User: A loop aspartate, with a glutamate right beside it, marks one end of a site on the bacterial ribonuclease VapC. Here are that target and a 66-residue minibinder.

Target: MIYLESSALVKLVVAEPESSALRAYLAGQTGRVSSQLTRVEVLRAVRRANRPETTLRRAERTLERIALIPLDEPTLARAAALDPPALRSLDAIHLATALSIDRLHAVVTYDRRLADAAADAGLTVASPA

Starting binder: SIAELKEQLFRQQILYGILEQRYDRVMRMKAERGLSPKEEAELASTIANLREVGGKIEALKRALAA

Folding the sequences together gives this model.
């Protein structure tokens, strides 16, 4: 089971240098999960990039193929307490969500701060490129 | 298509398993020390999510059996 953080999901929707390597990595894996936060983060990222409506529809279809975990109070409380304090709030929520999943194979992210915090918390991190 | 229904079923089964783990943790906490009103609300939300996802699983299984 693979946790796909928003930076990784954007690369599935918008062609970027890492997109081909990411798709190849995911082809060897089963079970894609993320947070409900990605419904906000991914769609807003596509809008900021001034992409056509077809790209927004592709983003929606991409998110529909992922098990999106609802936020709950224990996850939010854990996120508030995670080290380091400089970790951005949304990244802390992603990390707390990933930590709540039994038998997670890896967290896939291209955000360096989240990657470092996840590794420090004992999670396997992948950033295929 | 049948392939699309199978993909949807697998995704819902993953989500159901994660929600079950949340339910089990909260139920252990309830048994050990009880829950605050906020924690009771979160339990109710988890139960509602389990019912919704469980219903989708059953509907998908029926569609695949047809």
């Amino acid at each position: 089971m693979i946790y796909l953080e928003s930076s990784a999901l954007v690369k599935l929707v918008v062609a970027e240098p890492e997109s081909s390597a990411l798709r190849a990595y995911l082809a060897g894996q089963t079970g894609r999960v993320s947070s409900q936060l990605t419904r906000v983060e991914v769609l807003r990222a596509v809008r900021r990039a001034n992409r056509p409506e077809t790209t927004l529809r592709r983003a929606e279809r991409t998110l529909e193929r992922i098990a999106l975990i609802p936020l709950d109070e224990p996850t939010l409380a854990r996120a508030a307490a995670l080290d380091p304090p400089a970790l951005r709030s949304l990244d802390a929520i992603h990390l707390a969500t990933a930590l709540s999943i039994d038998r997670l194979h890896a967290v896939v992210t291209y955000d360096r701060r989240l990657a470092d915090a996840a590794a420090d918390a004992g999670l396997t991190v992948a950033s295929p490129a | 298509s049948i392939a699309e229904l199978k993909e949807q079923l697998f995704r819902q089964q993953i989500l159901y398993g994660i929600l079950e783990q949340r339910y089990d943790r909260v139920m252990r906490m309830k048994a050990e020390r009880g829950l605050s009103p906020k924690e009771e609300a979160e339990l109710a939300s988890t139960i509602a999510n389990l019912r919704e996802v469980g219903g989708k699983i059953e509907a998908l299984k029926r569609a695949l059996a047809a």

How do they meet?

Model: The binder's first helix runs from target Arg65 along the strand bearing Ala67 and Ile69 to that aspartate, Asp72. Its second helix reaches target Glu73. All structures and outcomes here are computed, with no experiment behind them. Each round edits the baseline, the best binder so far.

User: How would R11Y change the interaction with the target?

Model: It likely wouldn't change predicted binding, so the baseline stays. On the first helix, Arg11 hydrogen-bonds to the target's Glu64 backbone and lies along Glu64 through Ala67. Tyrosine loses that bond but reaches target Gly31 and Arg32, perhaps an even trade.

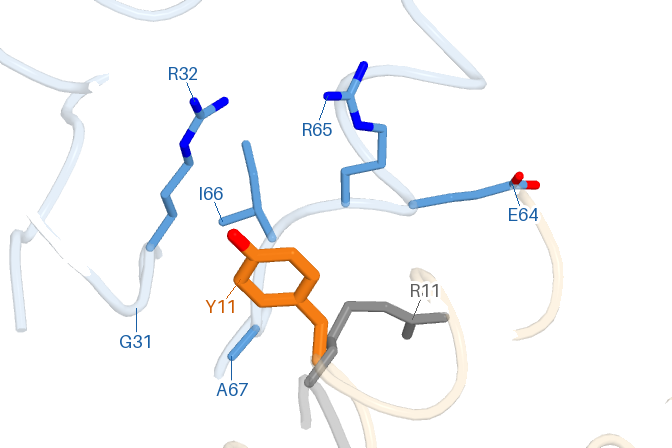
R11Y near target Gly31 and Glu64 through Ala67, with the old side chain gray, the new one orange and target residues blue. Throughout, dashed lines are the polar contacts of just the one model drawn; the text follows the consensus of the predictions, so the two can differ.

User: Tell me whether E42N affects binding.

Model: It seems to: predicted binding improves greatly, making this the baseline. Glu42, on the second helix, sits against the target's like-charged Asp72 and Glu73. Neutral asparagine rests on target Pro74 instead, probably relieving repulsion. Binder Gln21 and Arg25 also gain hydrogen bonds to the target backbone at Asp102 and Ser100, respectively.

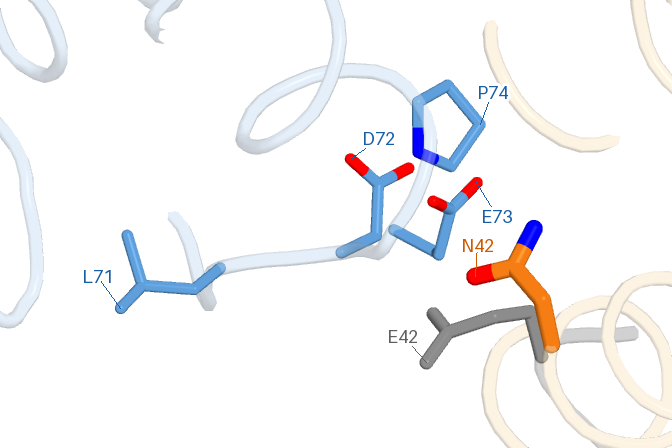
E42N beside target Asp72, Glu73 and Pro74.

User: Pick the word for Q21T+N42L binding: stronger or weaker?

Model: Far weaker, as predicted. In the baseline, Gln21 on the first helix bonds to target Asp102, and Asn42 touches target Pro74. The variant has no reliable placement, and neither edit can be blamed alone.

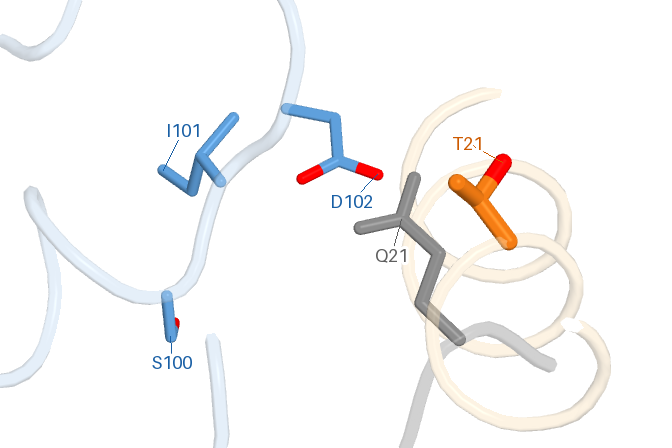
Q21T near target Ser100, Ile101 and Asp102.

User: How would R22F change the interaction?

Model: It is predicted to weaken it greatly. Arg22, on the first helix, forms a salt bridge with target Asp72 and a hydrogen bond to the Pro70 backbone. Phenylalanine can supply neither, and no dependable complex emerges.

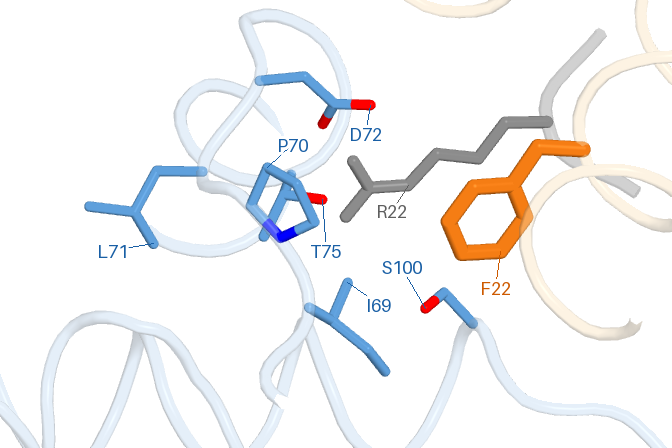
R22F near target Pro70 and Asp72.

User: Does I18M+K38Y affect binding?

Model: It seems to: modelled binding drops sharply. Ile18 on the first helix covers the target's hydrophobic Ile69, while Lys38 on the second meets target Glu73. The variant's position is uncertain, and the edits' effects can't be separated.

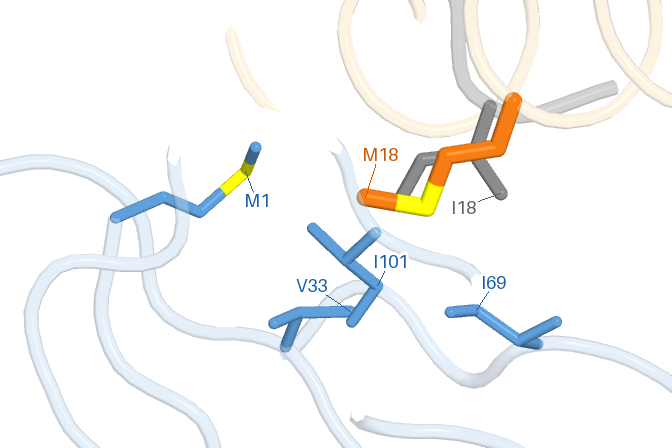
I18M among target Val33, Ile69 and Ile101.

User: Is R22V stronger or weaker?

Model: Much weaker in the prediction, with no trustworthy bound arrangement. Valine is short and uncharged, so it presumably cannot replace arginine's links to target Pro70 and Asp72.

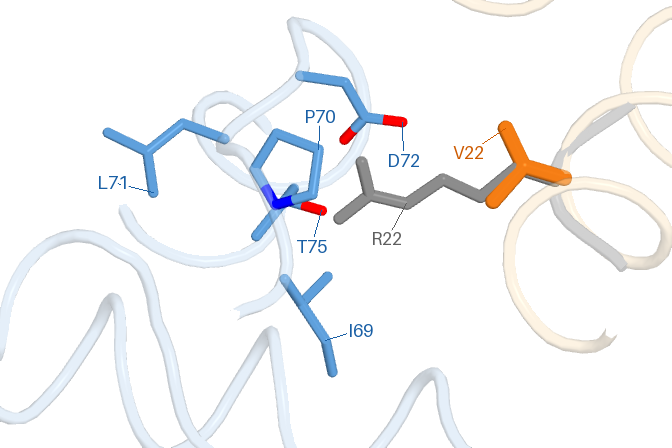
R22V laid onto the earlier design's pose, near target Pro70 and Asp72.

User: What would I18T+R22K do to the interaction?

Model: It is expected to weaken it severely, and the binder can't be placed reliably. Threonine offers target Ile69 less hydrophobic surface, while lysine keeps the charge facing target Asp72 but lacks arginine's branched hydrogen-bonding tip. Either could be responsible.

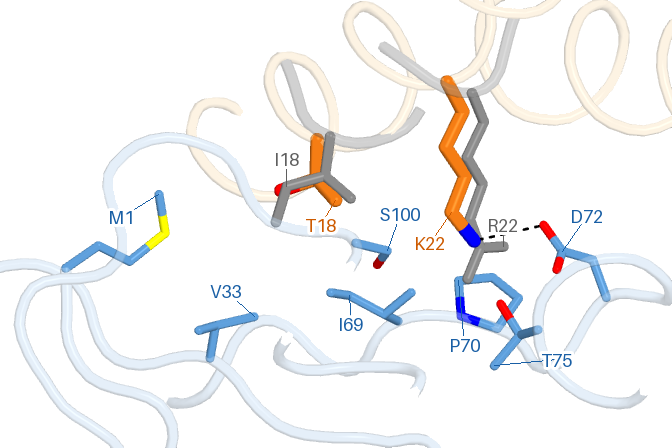
I18T+R22K near target Ile69, Pro70 and Asp72.

User: Tell me whether N42D affects binding.

Model: It seems to: computed binding weakens. Aspartate leaves target Pro74 for Asp72 and Glu73, bonding to the latter's backbone, and binder Gln21 loses its hydrogen bond. As with glutamate, negative charge appears to suit this acidic patch poorly.

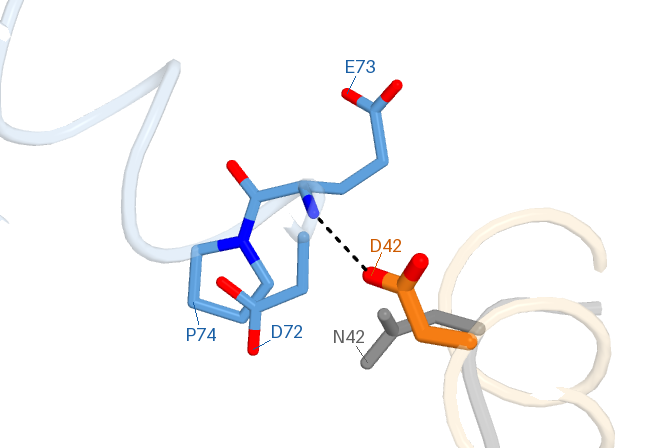
N42D beside target Asp72, Glu73 and Pro74.

User: Stronger or weaker with L15S?

Model: Far weaker, by prediction. Leu15, on the first helix, rests against target Ile69, whereas serine only grazes Ala67 and Leu68. A small polar side chain probably leaves this hydrophobic strand poorly covered.

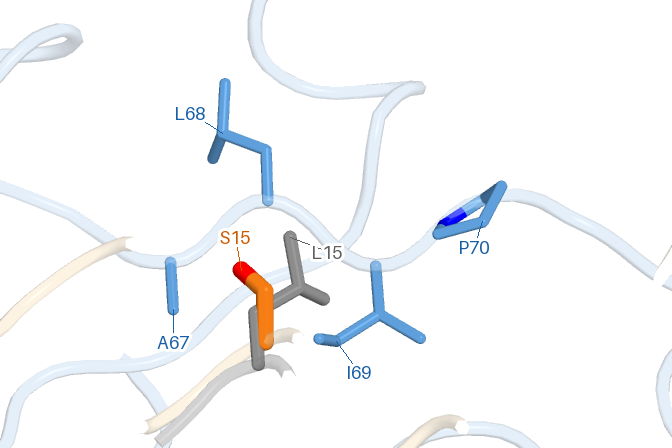
L15S near target Ala67, Leu68 and Ile69.

User: How would Q21N change the interaction?

Model: It would greatly weaken predicted binding. Gln21 hydrogen-bonds to the target's Asp102 backbone. Asparagine has the same amide on a shorter stalk and hardly reaches that residue, suggesting that length matters.

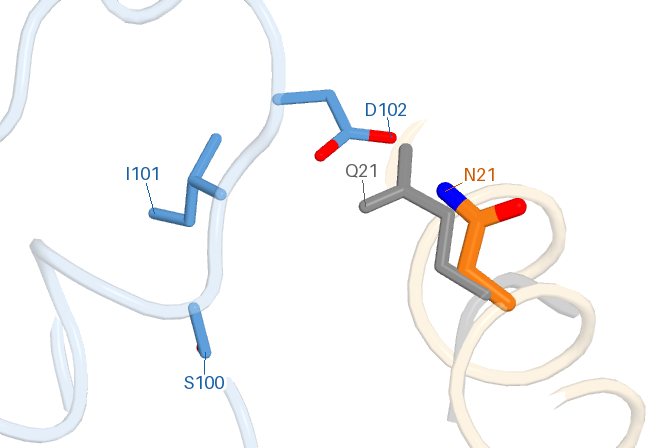
Q21N near target Ile101 and Asp102.

User: Does Q21R+K38Q affect binding?

Model: Apparently: modelled binding weakens. Arg21 swaps the backbone bond for a salt bridge with target Asp102, but Gln38 lets go of target Glu73, and binder Arg25 loses its bond to target Ser100. The losses may outweigh the gain, though neither edit is isolated.

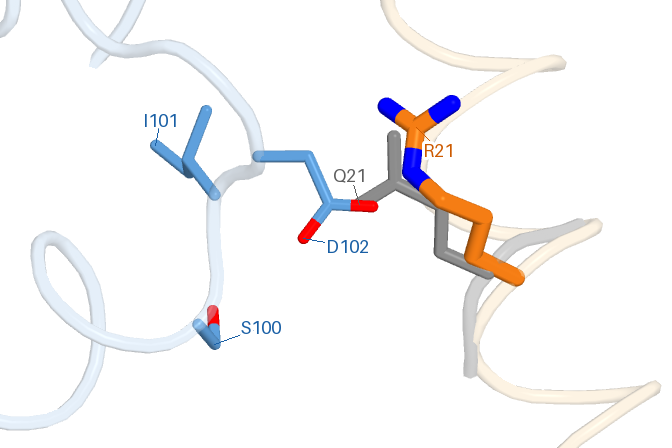
Q21R near target Ser100 and Asp102.

User: Which word fits F10L+Q21Y: stronger or weaker?

Model: Weaker, by a large predicted margin. The edits replace the first helix's Phe10 ring, which lies on target Gly31, and the amide bonded to target Asp102. No convincing complex forms, so the cause stays unresolved.

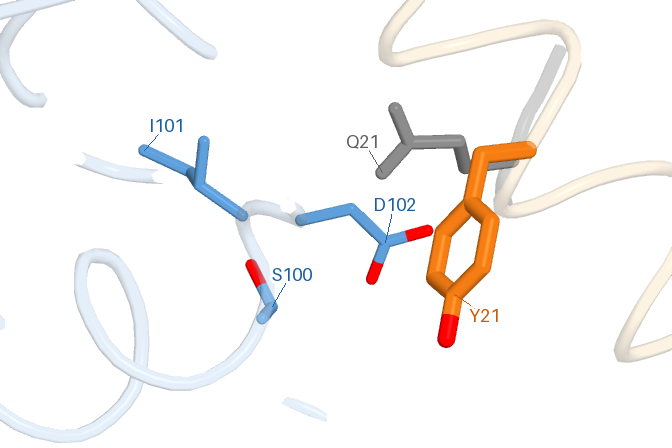
Q21Y laid onto the earlier design's pose, near target Ser100 and Asp102.

User: How would R25K+T46I change the interaction?

Model: It is predicted to weaken it. On the first helix, Arg25 bonds to the target's Ser100 backbone, while lysine merely brushes Ser100 and Asp102. Position 46, on the second helix, makes no lasting contact either way. The lost bond is a plausible cause, but T46I may contribute.

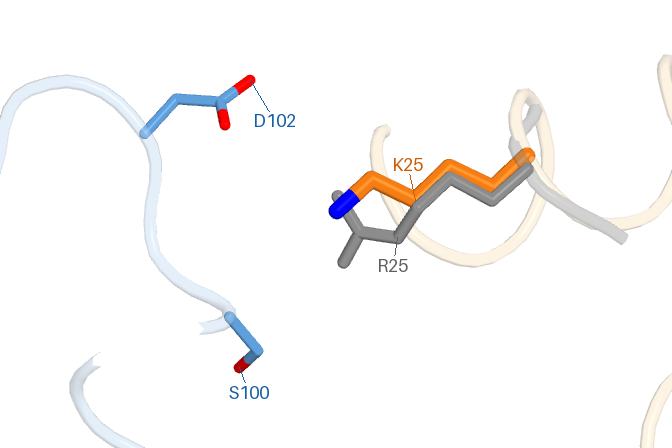
R25K near target Ser100 and Asp102.

User: Tell me whether R11W affects binding.

Model: It seems to: computed binding falls steeply. Tryptophan bonds to the target backbone at Arg65 instead of Glu64 and leans on Gly31 and Arg32. Binder Phe10 and Ile14 lose touch with target Gly31, and binder Gln21 loses its bond, so the bulky ring may displace its neighbours.

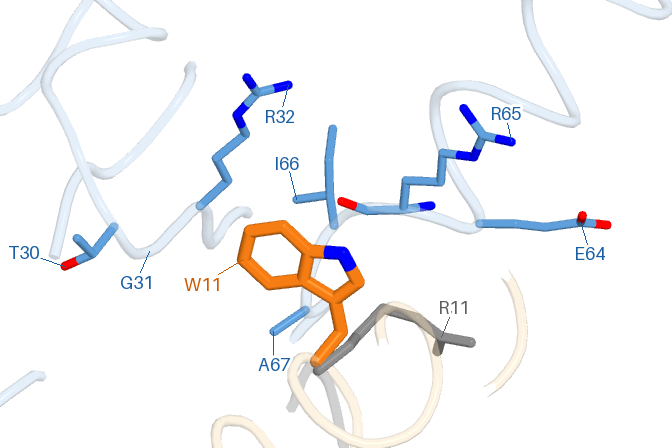
R11W among target Gly31, Arg32 and Arg65.

User: Is R11A+A48G stronger or weaker?

Model: Stronger, as predicted, and both edits join E42N in the baseline. Ala11 gives up the bond to target Glu64 but still touches Arg65 and Ile66. Binder Gln8 now rests on target Glu64 and binder Leu15 on target Ala67, although binder Gln21 and Arg25 lose their backbone bonds. Alanine may let the helix settle closer. Position 48, on the second helix, has no persistent contact before or after, but the credit can't be divided.

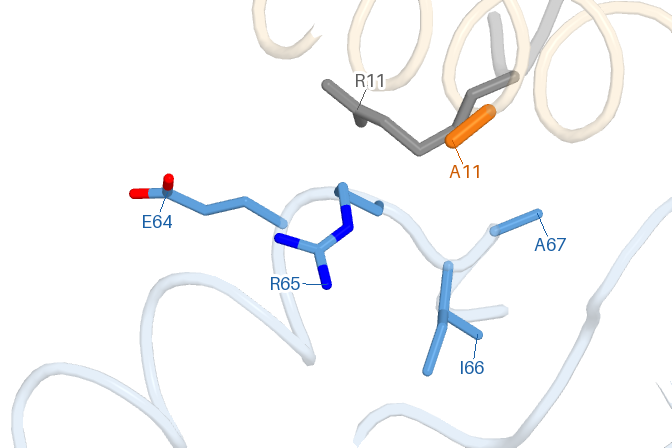
R11A near target Glu64, Arg65 and Ile66.

User: What would A11E do to the interaction?

Model: It would sharply weaken modelled binding. Glutamate keeps contact with target Arg65 but loses Ile66, and the packing just gained by binder Gln8 and Leu15 disappears. Its charge may sit badly near target Glu64.

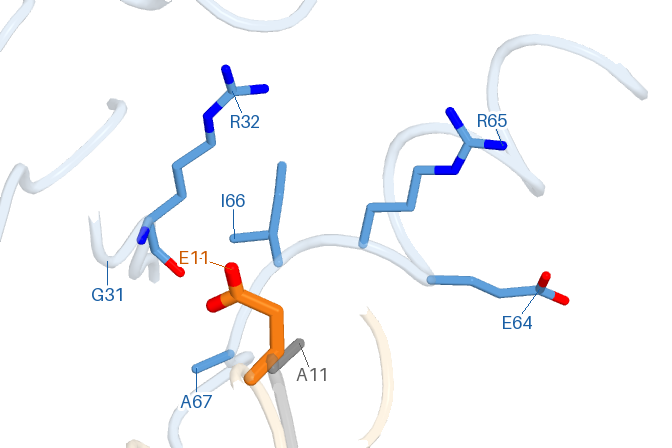
A11E near target Glu64, Arg65 and Ile66.

User: Does Q8R affect binding?

Model: It doesn't appear to in the prediction, so the baseline keeps Gln8. This first-helix position trades a hydrogen bond with target Glu64 for a salt bridge, and binder Glu4 pairs with target Arg65. Either polar partner seems to serve.

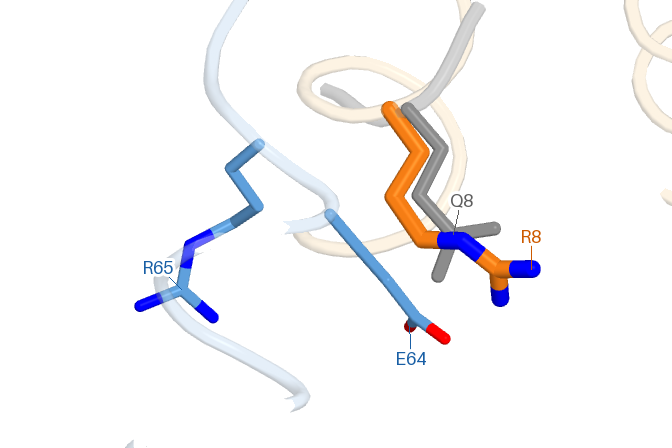
Q8R beside target Glu64 and Arg65.

User: Stronger or weaker with Q21Y alone?

Model: Much weaker, as computed. Gln21 now only skims target Asp102. Tyrosine holds no stable contact, and binder Leu19 comes off target Pro70. These small changes don't fully explain so large a drop.

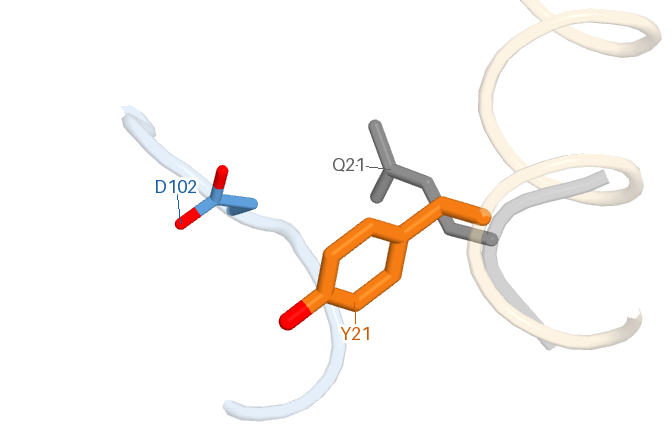
Q21Y near target Asp102.

User: How would R22E change the interaction?

Model: It is expected to weaken it greatly. The salt bridge to target Asp72 and the bond to Pro70 vanish, along with binder Leu19's contact with that proline. The target's aspartate probably repels glutamate.

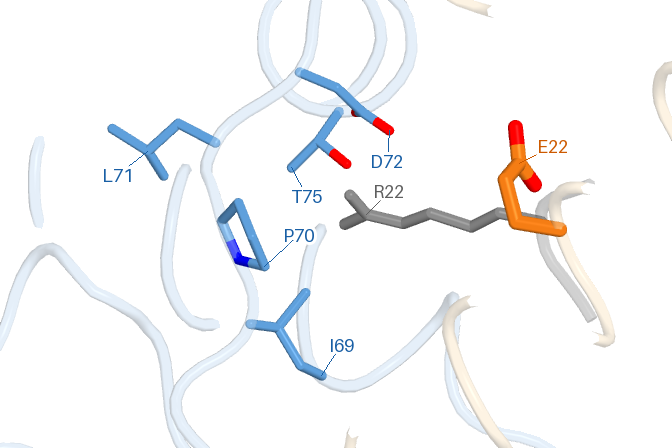
R22E near target Pro70 and Asp72.

User: Which design ranks best overall?

Model: The one carrying R11A+E42N+A48G, which has a confidently modelled interface and is predicted to bind far better than the start.

Its sequence: SIAELKEQLFAQQILYGILEQRYDRVMRMKAERGLSPKEEANLASTIGNLREVGGKIEALKRALAA

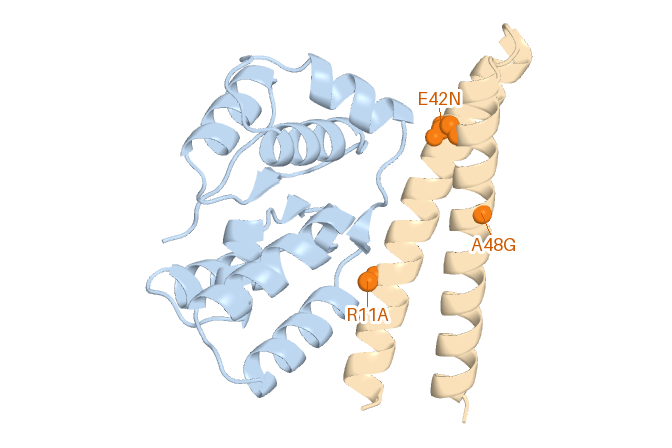
The whole final complex, with the target pale blue, the binder pale orange and the side chains changed by R11A+E42N+A48G as orange spheres.

User: What does this target want from a binder?

Model: The predictions favor a first helix that lays hydrophobic Ile14, Leu15, Ile18 and Leu19 along the target's Ala67 to Pro70 stretch, with binder Phe10 over target Gly31. Arginine is preferred at binder position 22, where it engages both target Asp72 and the Pro70 backbone. Polar pairs flank this core: binder Glu7 with target Arg65, glutamine or arginine at binder position 8 with target Glu64, and binder Lys38 with target Glu73.

They also favor neutral asparagine at binder position 42, glutamine at 21 despite its faint final contact, and alanine at 11, though that arrives together with A48G. They disfavor acidic side chains at binder positions 11, 22 and 42, tryptophan at 11, serine at 15, asparagine or tyrosine at 21, and hydrophobic replacements for Arg22.